# Tuning a nanobody against an Acinetobacter helix-turn-helix regulator

Target sequence: MTYKDEFFPLEGTLFLEKCAALIKEERLSRKLRQQDICEMVNISLSTFKRLEQASPKVELGSFIKVLWYLNILDDISKVLPTPNKDIDSQRVRLKKISWEDF

Starting nanobody (VHH): QVQLQESGGGLVQAGGSLRLSCKASGITFSNFDTTWYRQAPGKERELVALIKSNGSTGTVDSVKGRFTISRDNVQNTVYLEMNNLKPEDTAVYYCNAYASRSRDDYWGQGTQVTVSS

This is the structural model for those sequences.
């Protein structure tokens, strides 16, 4: 018995539902069929249907390509803070943990 | 008023090349996503190629490697370079400009492309 396969945060579910609604809204406003987008970004129709159903199991690249096509990706990117330019030179050293500390 | 005018269509033999142009007035293409669509007689209109306002491009698999979309911001014109044309490319080609935030959706009148075998 494993409990790890069951975890998915509620905030993630709500986010995916919002994305699915925006994807459908943007598609319909452009008068596009699901398969029109699939042909442009090279994904299967079944994958696209799962996107509009807010499935957490859609491959990340497919999700990003659809968000890109519909200009949703730019909106998301704009609210993310700019990363620190020096982050690549930084390193986090983990403190060595002993079992006595637990 | 906003006007999109396609040009560059015509009759060409298979294997030939054409360059379509879409010239805009009343809008600036760099503020829009511009898509070429095509529609053959008796068929549904289909996407062909896209250039986003930021310059990113995409093409459908059936024309990948043969068609190239580009934009000239000085001339306010979007191009579709079509190489190695095939009879199945025969269609009316339409230019579309779309802006997501305003929901502006502009279309040209179309230009006929005919590819003979």
């Amino acid at each position: 018995m494993t409990y790890k396969d069951e975890f998915f945060p509620l905030e993630g579910t709500l986010f995916l539902e919002k994305c699915a609604a925006l994807i459908k809204e943007e598609r319909l406003s452009r008068k596009l069929r699901q398969q029109d987008i699939c042909e442009m970004v090279n994904i299967s129709l079944s994958t696209f249907k799962r996107l509009e159903q807010a499935s957490p199991k859609v491959e990340l690249g497919s999700f990003i390509k659809v968000l890109w096509y519909l200009n949703i990706l730019d909106d998301i990117s704009k609210v993310l803070p700019t990363p620190n330019k020096d982050i690549d030179s930084q390193r986090v050293r983990l403190k060595k943990i002993s079992w006595e500390d637990f | 008023q906003v006007q999109l005018q396609e040009s560059g269509g015509g009759l060409v033999q298979a294997g030939g090349s054409l360059r379509l142009s879409c010239k805009a007035s009343g809008i600036t293409f760099s503020n829009f996503d511009t898509t070429w669509y095509r529609q053959a007689p008796g068929k549904e209109r289909e996407l062909v190629a896209l250039i986003k306002s930021n310059g990113s491009t995409g093409t459908v698999d059936s024309v990948k490697g043969r068609f190239t979309i580009s934009r000239d911001n000085v001339q306010n014109t979007v191009y579709l370079e079509m190489n190695n044309l095939k009879p199945e490319d025969t269609a009316v080609y339409y230019c579309n400009a779309y802006a997501s935030r305003s929901r502006d959706d502009y279309w040209g009148q179309g230009t006929q492309v005919t590819v003979s075998s």

The site on this transcriptional regulator has a charged, polar stretch (E25, E26, S29, R30, K31, R33) and a hydrophobic patch (M40, W68, Y69), with N71 in a neighbouring loop. The nanobody meets the first largely through CDR3 and the second through CDR2 and framework residues. Numbering is sequential along each chain, rather than following an antibody scheme.

Nothing here has been made or assayed, so all structures and binding effects are predictions. Each round modifies the working design, meaning the best one so far.

## Round 1: K52→I and R103→N

K52 in CDR2 lies against target W68 and hydrogen-bonds to its backbone and to N71. R103 in CDR3 pairs with target E25 and E26 and bonds to S29. Replacing both is predicted to be very damaging, and no reliable pose emerges. Losing two charged anchors is a plausible cause, though their shares can't be separated.

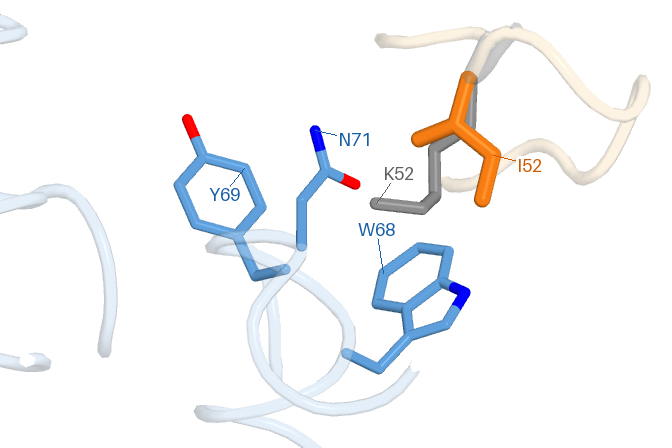
K52→I laid onto the earlier pose near W68, Y69 and N71, with the old side chain gray, the new one orange and target residues blue. These views use one predicted model apiece and draw its polar contacts as dashes; only those that persist from model to model count as bonds in the text.

## Round 2: S100→L

S100 in CDR3 hydrogen-bonds to target R30 and N71. The leucine variant scores far below the working design and cannot be placed with confidence. Leucine has no hydroxyl to offer, and is probably too bulky for this polar spot.

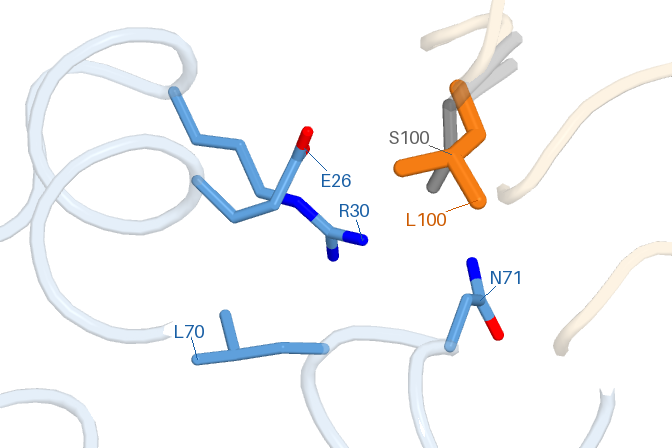
S100→L beside target E26, R30, L70 and N71.

## Round 3: L50→Y

L50 in CDR2 rests on target M40, W68 and Y69. Tyrosine gives a better predicted binder and is carried forward. It touches the same residues, while framework L47 gains contact with target L32. The larger ring may cover the hydrophobic patch more fully.

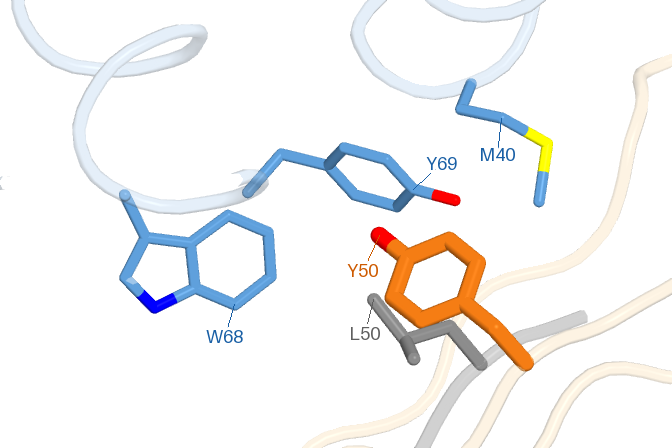
L50→Y with target M40, W68 and Y69.

## Round 4: S56→Q

S56 in CDR2 leans on target W68. Glutamine is predicted to be tolerated, scoring about level, so the working design keeps serine. Q56 adds a hydrogen bond to W68, apparently worth little by itself.

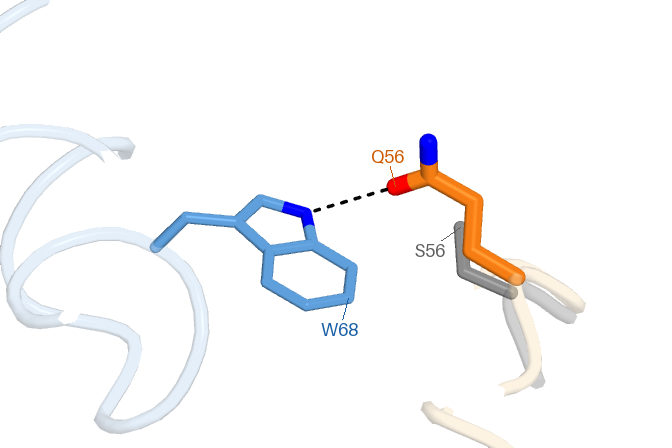
S56→Q next to target W68.

## Round 5: S56→Q and G58→V

The same substitution at S56, beside target W68, now comes with one at G58, a CDR2 residue with no steady contact. The pair scores far above the working design, and both are kept.

Q56 again bonds to W68, and V58 settles against target M40 and W68. Binder Y50 gains hydrogen bonds to target R30 and the Y69 backbone, and K52 a salt bridge to target D74. Since Q56 alone changes little, valine probably drives the gain by filling empty space over the patch.

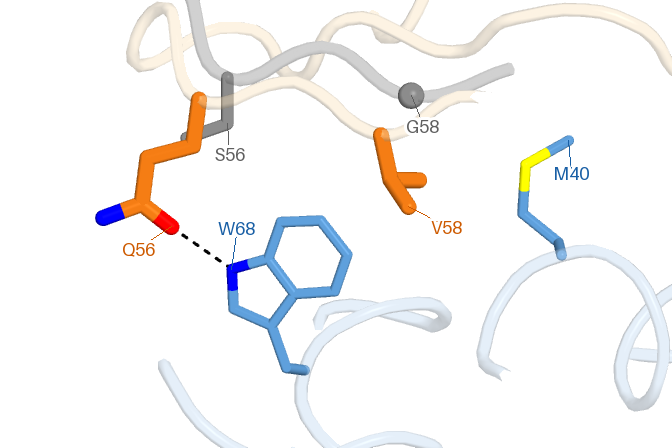
S56→Q and G58→V with target M40 and W68.

## Round 6: D33→R and S100→D

D33 in CDR1 now forms a salt bridge with target R30 and bonds to N71, while S100 bonds to target E26, R30 and N71. This variant is a much poorer predicted binder, without a trustworthy pose. Either substitution could create repulsion: arginine near target R30, or aspartate near target E26.

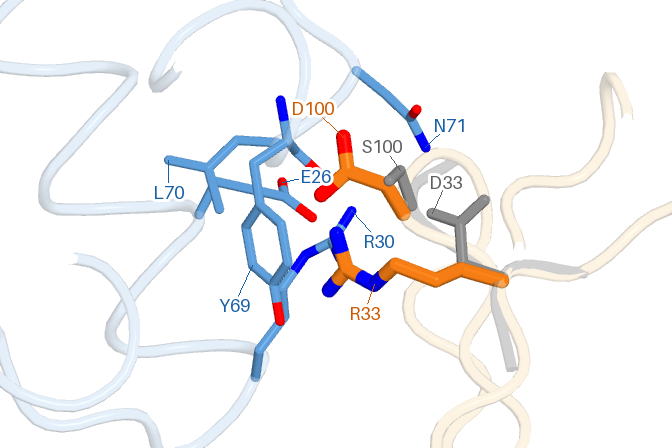
S100→D and D33→R overlaid on the earlier pose, near target E26, R30, Y69, L70 and N71.

## Round 7: Y98→E and R103→Y

Y98 in CDR3 lies across target E26, S29 and R30, bonding to E26, and R103 contacts target E25 and S29. Changing both is expected to hurt badly, and the binding mode becomes uncertain. Removing a positive charge and adding a negative one near the target's glutamates may be the trouble.

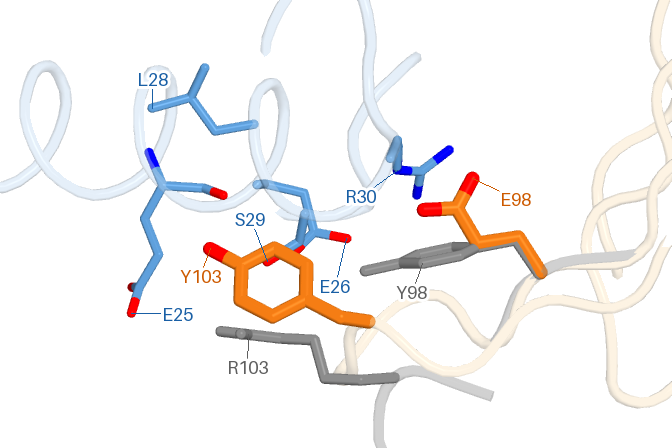
Y98→E and R103→Y on the earlier pose, with target E25, E26, L28, S29 and R30.

## Round 8: Y50→R

Y50 covers target M40, W68 and Y69 and bonds to R30 and the Y69 backbone. Arginine scores far below it. The new side chain still reaches Y69 but leaves M40 and W68, and puts positive charge near target R30, both likely costs. Binder K52 also loses its salt bridge.

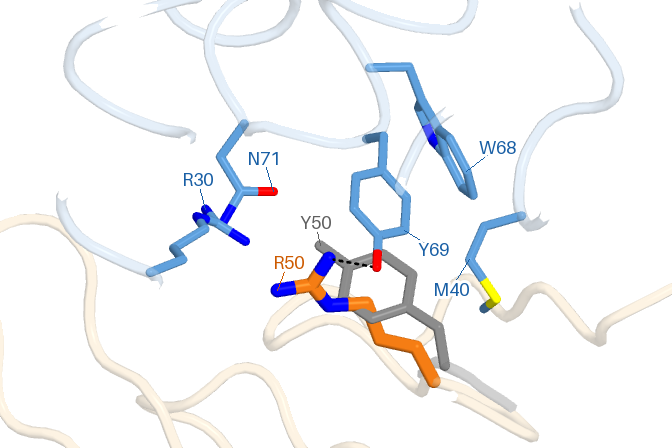
Y50→R among target R30, M40, W68, Y69 and N71.

## Round 9: R103→S

R103 pairs with target E25 while touching and hydrogen-bonding to S29. Serine makes a poorer predicted binder. The bond to S29 survives, which suggests that arginine's charge and reach are what is missed.

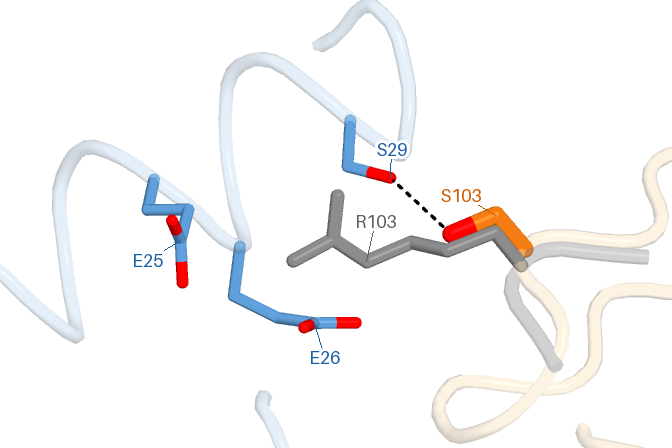
R103→S near target E25, E26 and S29.

## Round 10: T35→N and Y50→A

T35 in CDR1 only grazes target Y69, whereas Y50 spans the hydrophobic patch. Together these substitutions are predicted to be damaging. N35 stays marginal, and A50 hardly reaches target M40 or Y69. Lost packing at position 50 is a reasonable suspect, although neither change is tried alone.

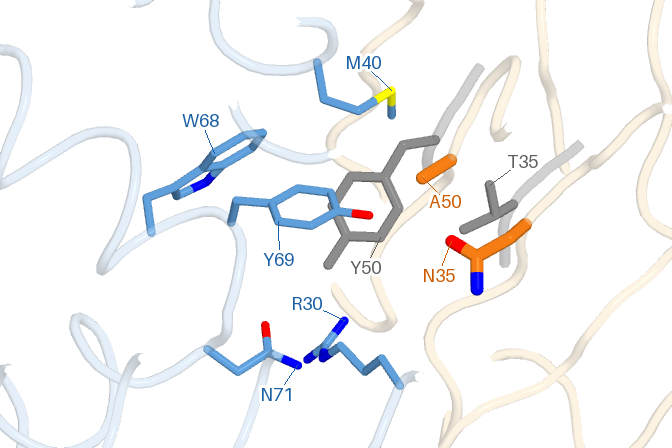
Y50→A and T35→N with target R30, M40, W68, Y69 and N71.

## Round 11: K52→Y and S100→R

K52 engages target W68, N71 and D74, and S100 bonds to target E26, R30 and N71. The double variant scores far below the working design and finds no convincing placement. Tyrosine gives up lysine's charge, while arginine may crowd and repel target R30.

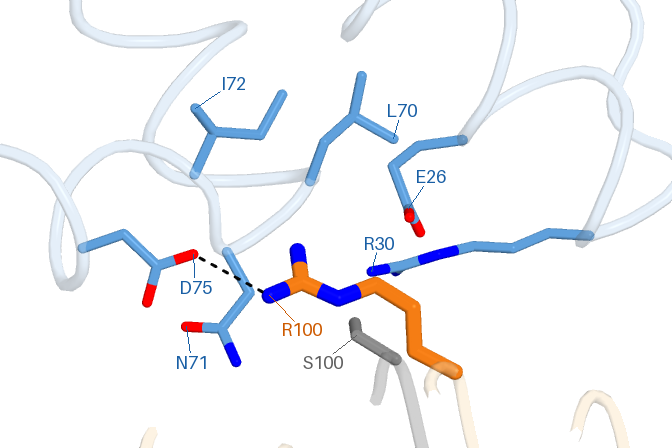
S100→R with target E26, R30, L70, N71, I72 and D75.

## Round 12: K52→M

Here K52, with its contacts to target W68, N71 and D74, changes alone. Methionine is predicted to be severely damaging, leaving the pose unresolved. It is about as long as lysine but lacks the charged amino group, so that group's polar interactions appear essential.

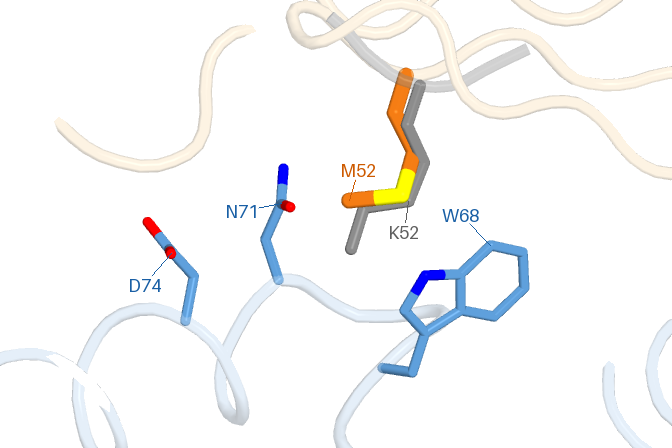
K52→M beside target W68, N71 and D74.

## Round 13: D33→E and Y50→R

D33 holds target R30 and N71, and Y50 sits on the patch while also bonding to R30. The combination is expected to hurt, though less than Y50→R alone. E33 keeps aspartate's interactions, while R50 again sits near target R30 and off M40 and W68. The longer acid may partly offset that repulsion.

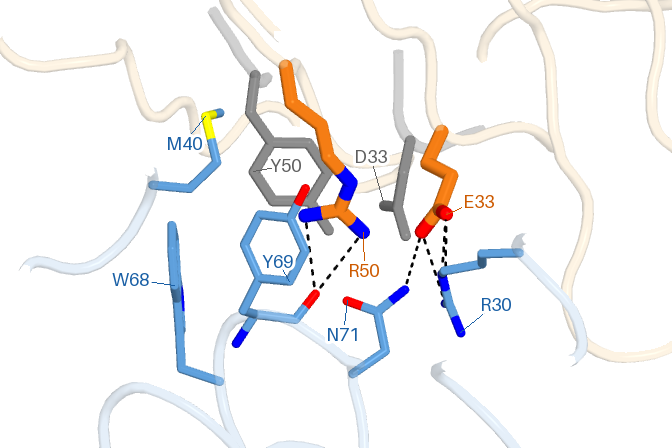
Y50→R and D33→E around target R30, M40, W68, Y69 and N71.

## Round 14: Y50→M and T59→A

Y50 has its broad contact with the patch and target R30, while T59 in CDR2 just brushes target M40. This pair is predicted to be advantageous and joins the working design.

M50 touches only target Y69, which binder V58 now reaches too. A59 remains peripheral, and the tyrosine's hydrogen bonds and the salt bridge from K52 to target D74 disappear. The contacts don't explain the gain, and neither substitution can be credited separately.

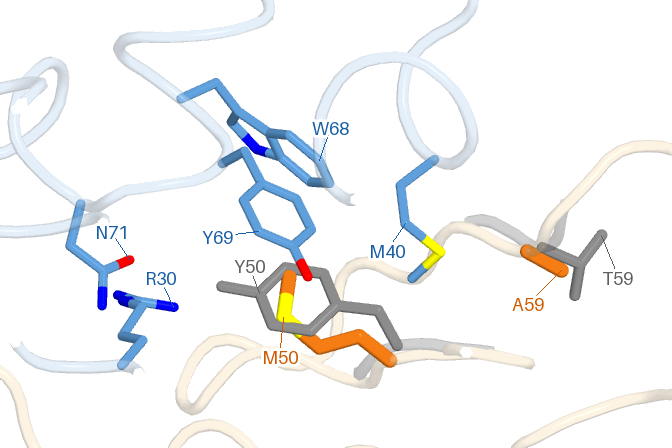
Y50→M and T59→A with target R30, M40, W68, Y69 and N71.

## Round 15: D33→R and Y98→F

D33 pairs with target R30 and bonds to N71, while Y98 bonds to target E26 and S29 and rests on S29 and R30. The result is a far poorer predicted binder with no dependable pose. Charge reversal opposite R30 is suspect, as in round 6, but losing tyrosine's hydroxyl could also matter.

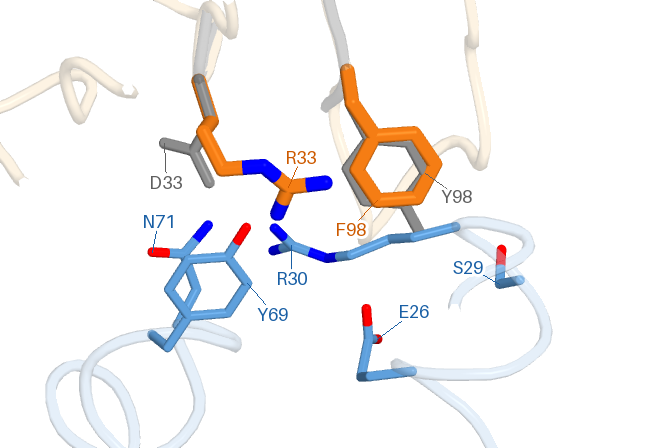
Y98→F and D33→R superposed on the earlier pose, near target E26, S29, R30, Y69 and N71.

## Round 16: Y98→R

Y98, in contact with target E26, S29 and R30, is now replaced alone. Arginine scores below the working design. It gains a salt bridge to E26 but brings like charge close to R30, and binder D33 loses its pairing with R30. A neutral residue seems better suited between opposite charges.

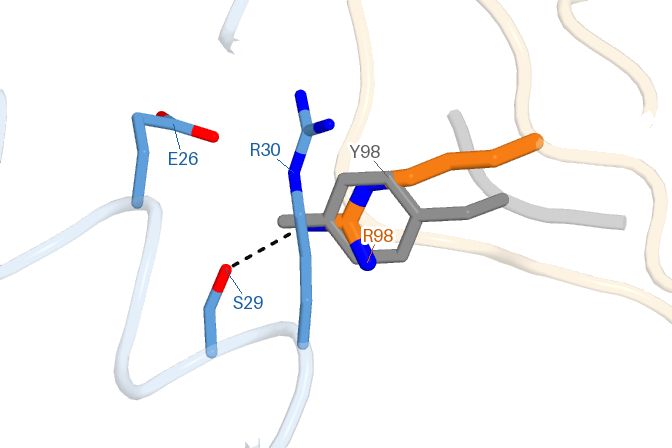
Y98→R with target E26, S29 and R30.

## Round 17: Y98→D and S100→N

Y98 contacts target E26, S29 and R30, and nearby S100 bonds to R30 and N71. These substitutions are expected to hurt greatly. D98 pairs with R30 but leaves E26 and S29, and N100 retains only N71. Binder R103 and D105 also lose their salt bridges to target E26 and K31, suggesting a wider disturbance of CDR3.

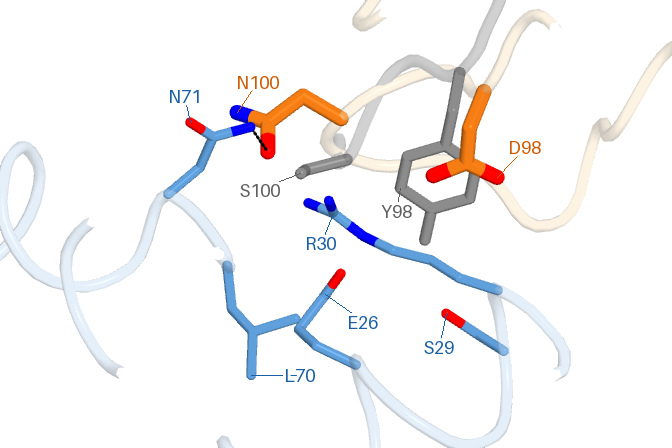
S100→N and Y98→D near target E26, S29, R30, L70 and N71.

## The resulting design

The best design comes from round 14 and carries L50→M, S56→Q, G58→V and T59→A. It scores far above the start, with a confidently modelled interface.

Final sequence: QVQLQESGGGLVQAGGSLRLSCKASGITFSNFDTTWYRQAPGKERELVAMIKSNGQTVAVDSVKGRFTISRDNVQNTVYLEMNNLKPEDTAVYYCNAYASRSRDDYWGQGTQVTVSS

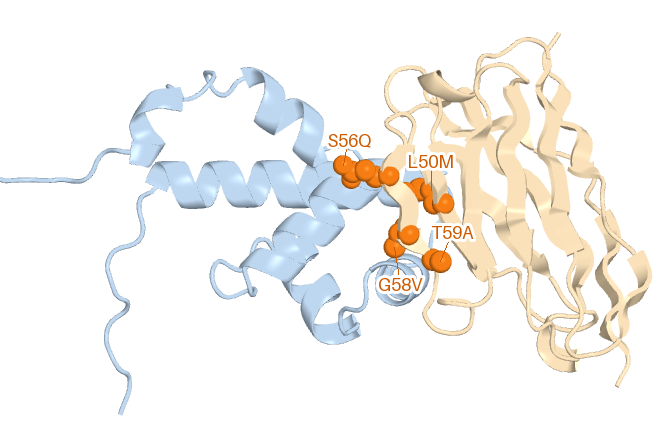
The final complex, with the target pale blue, the binder pale orange and side chains that differ from the start as orange spheres.

## What this target wants from a binder

The predictions favor hydrophobic coverage of target M40, W68 and Y69. Valine at binder position 58, alongside Q56, gives the largest gain. Position 50 favors a sizeable uncharged side chain, either tyrosine or methionine (tried only with A59). Framework Y37, L47 and V60 extend the modelled packing across target L32, D36, E39 and M40.

Around that patch, they favor keeping the binder's polar anchors: lysine at 52 for target W68 and N71, a small hydroxyl at 100 for R30 and N71, neutral tyrosine at 98 over E26, S29 and R30, and arginine at 103 for E25 and E26. An acid at 33 complements target R30. Binder E44 and D105 pair with target R33 and K31, though neither is varied here.

Avoid adding positive charge near target R30, since every variant with arginine at binder position 33, 50, 98 or 100 is a poorer predicted binder. Also avoid trading K52 or S100 for hydrophobic side chains, or shortening R103.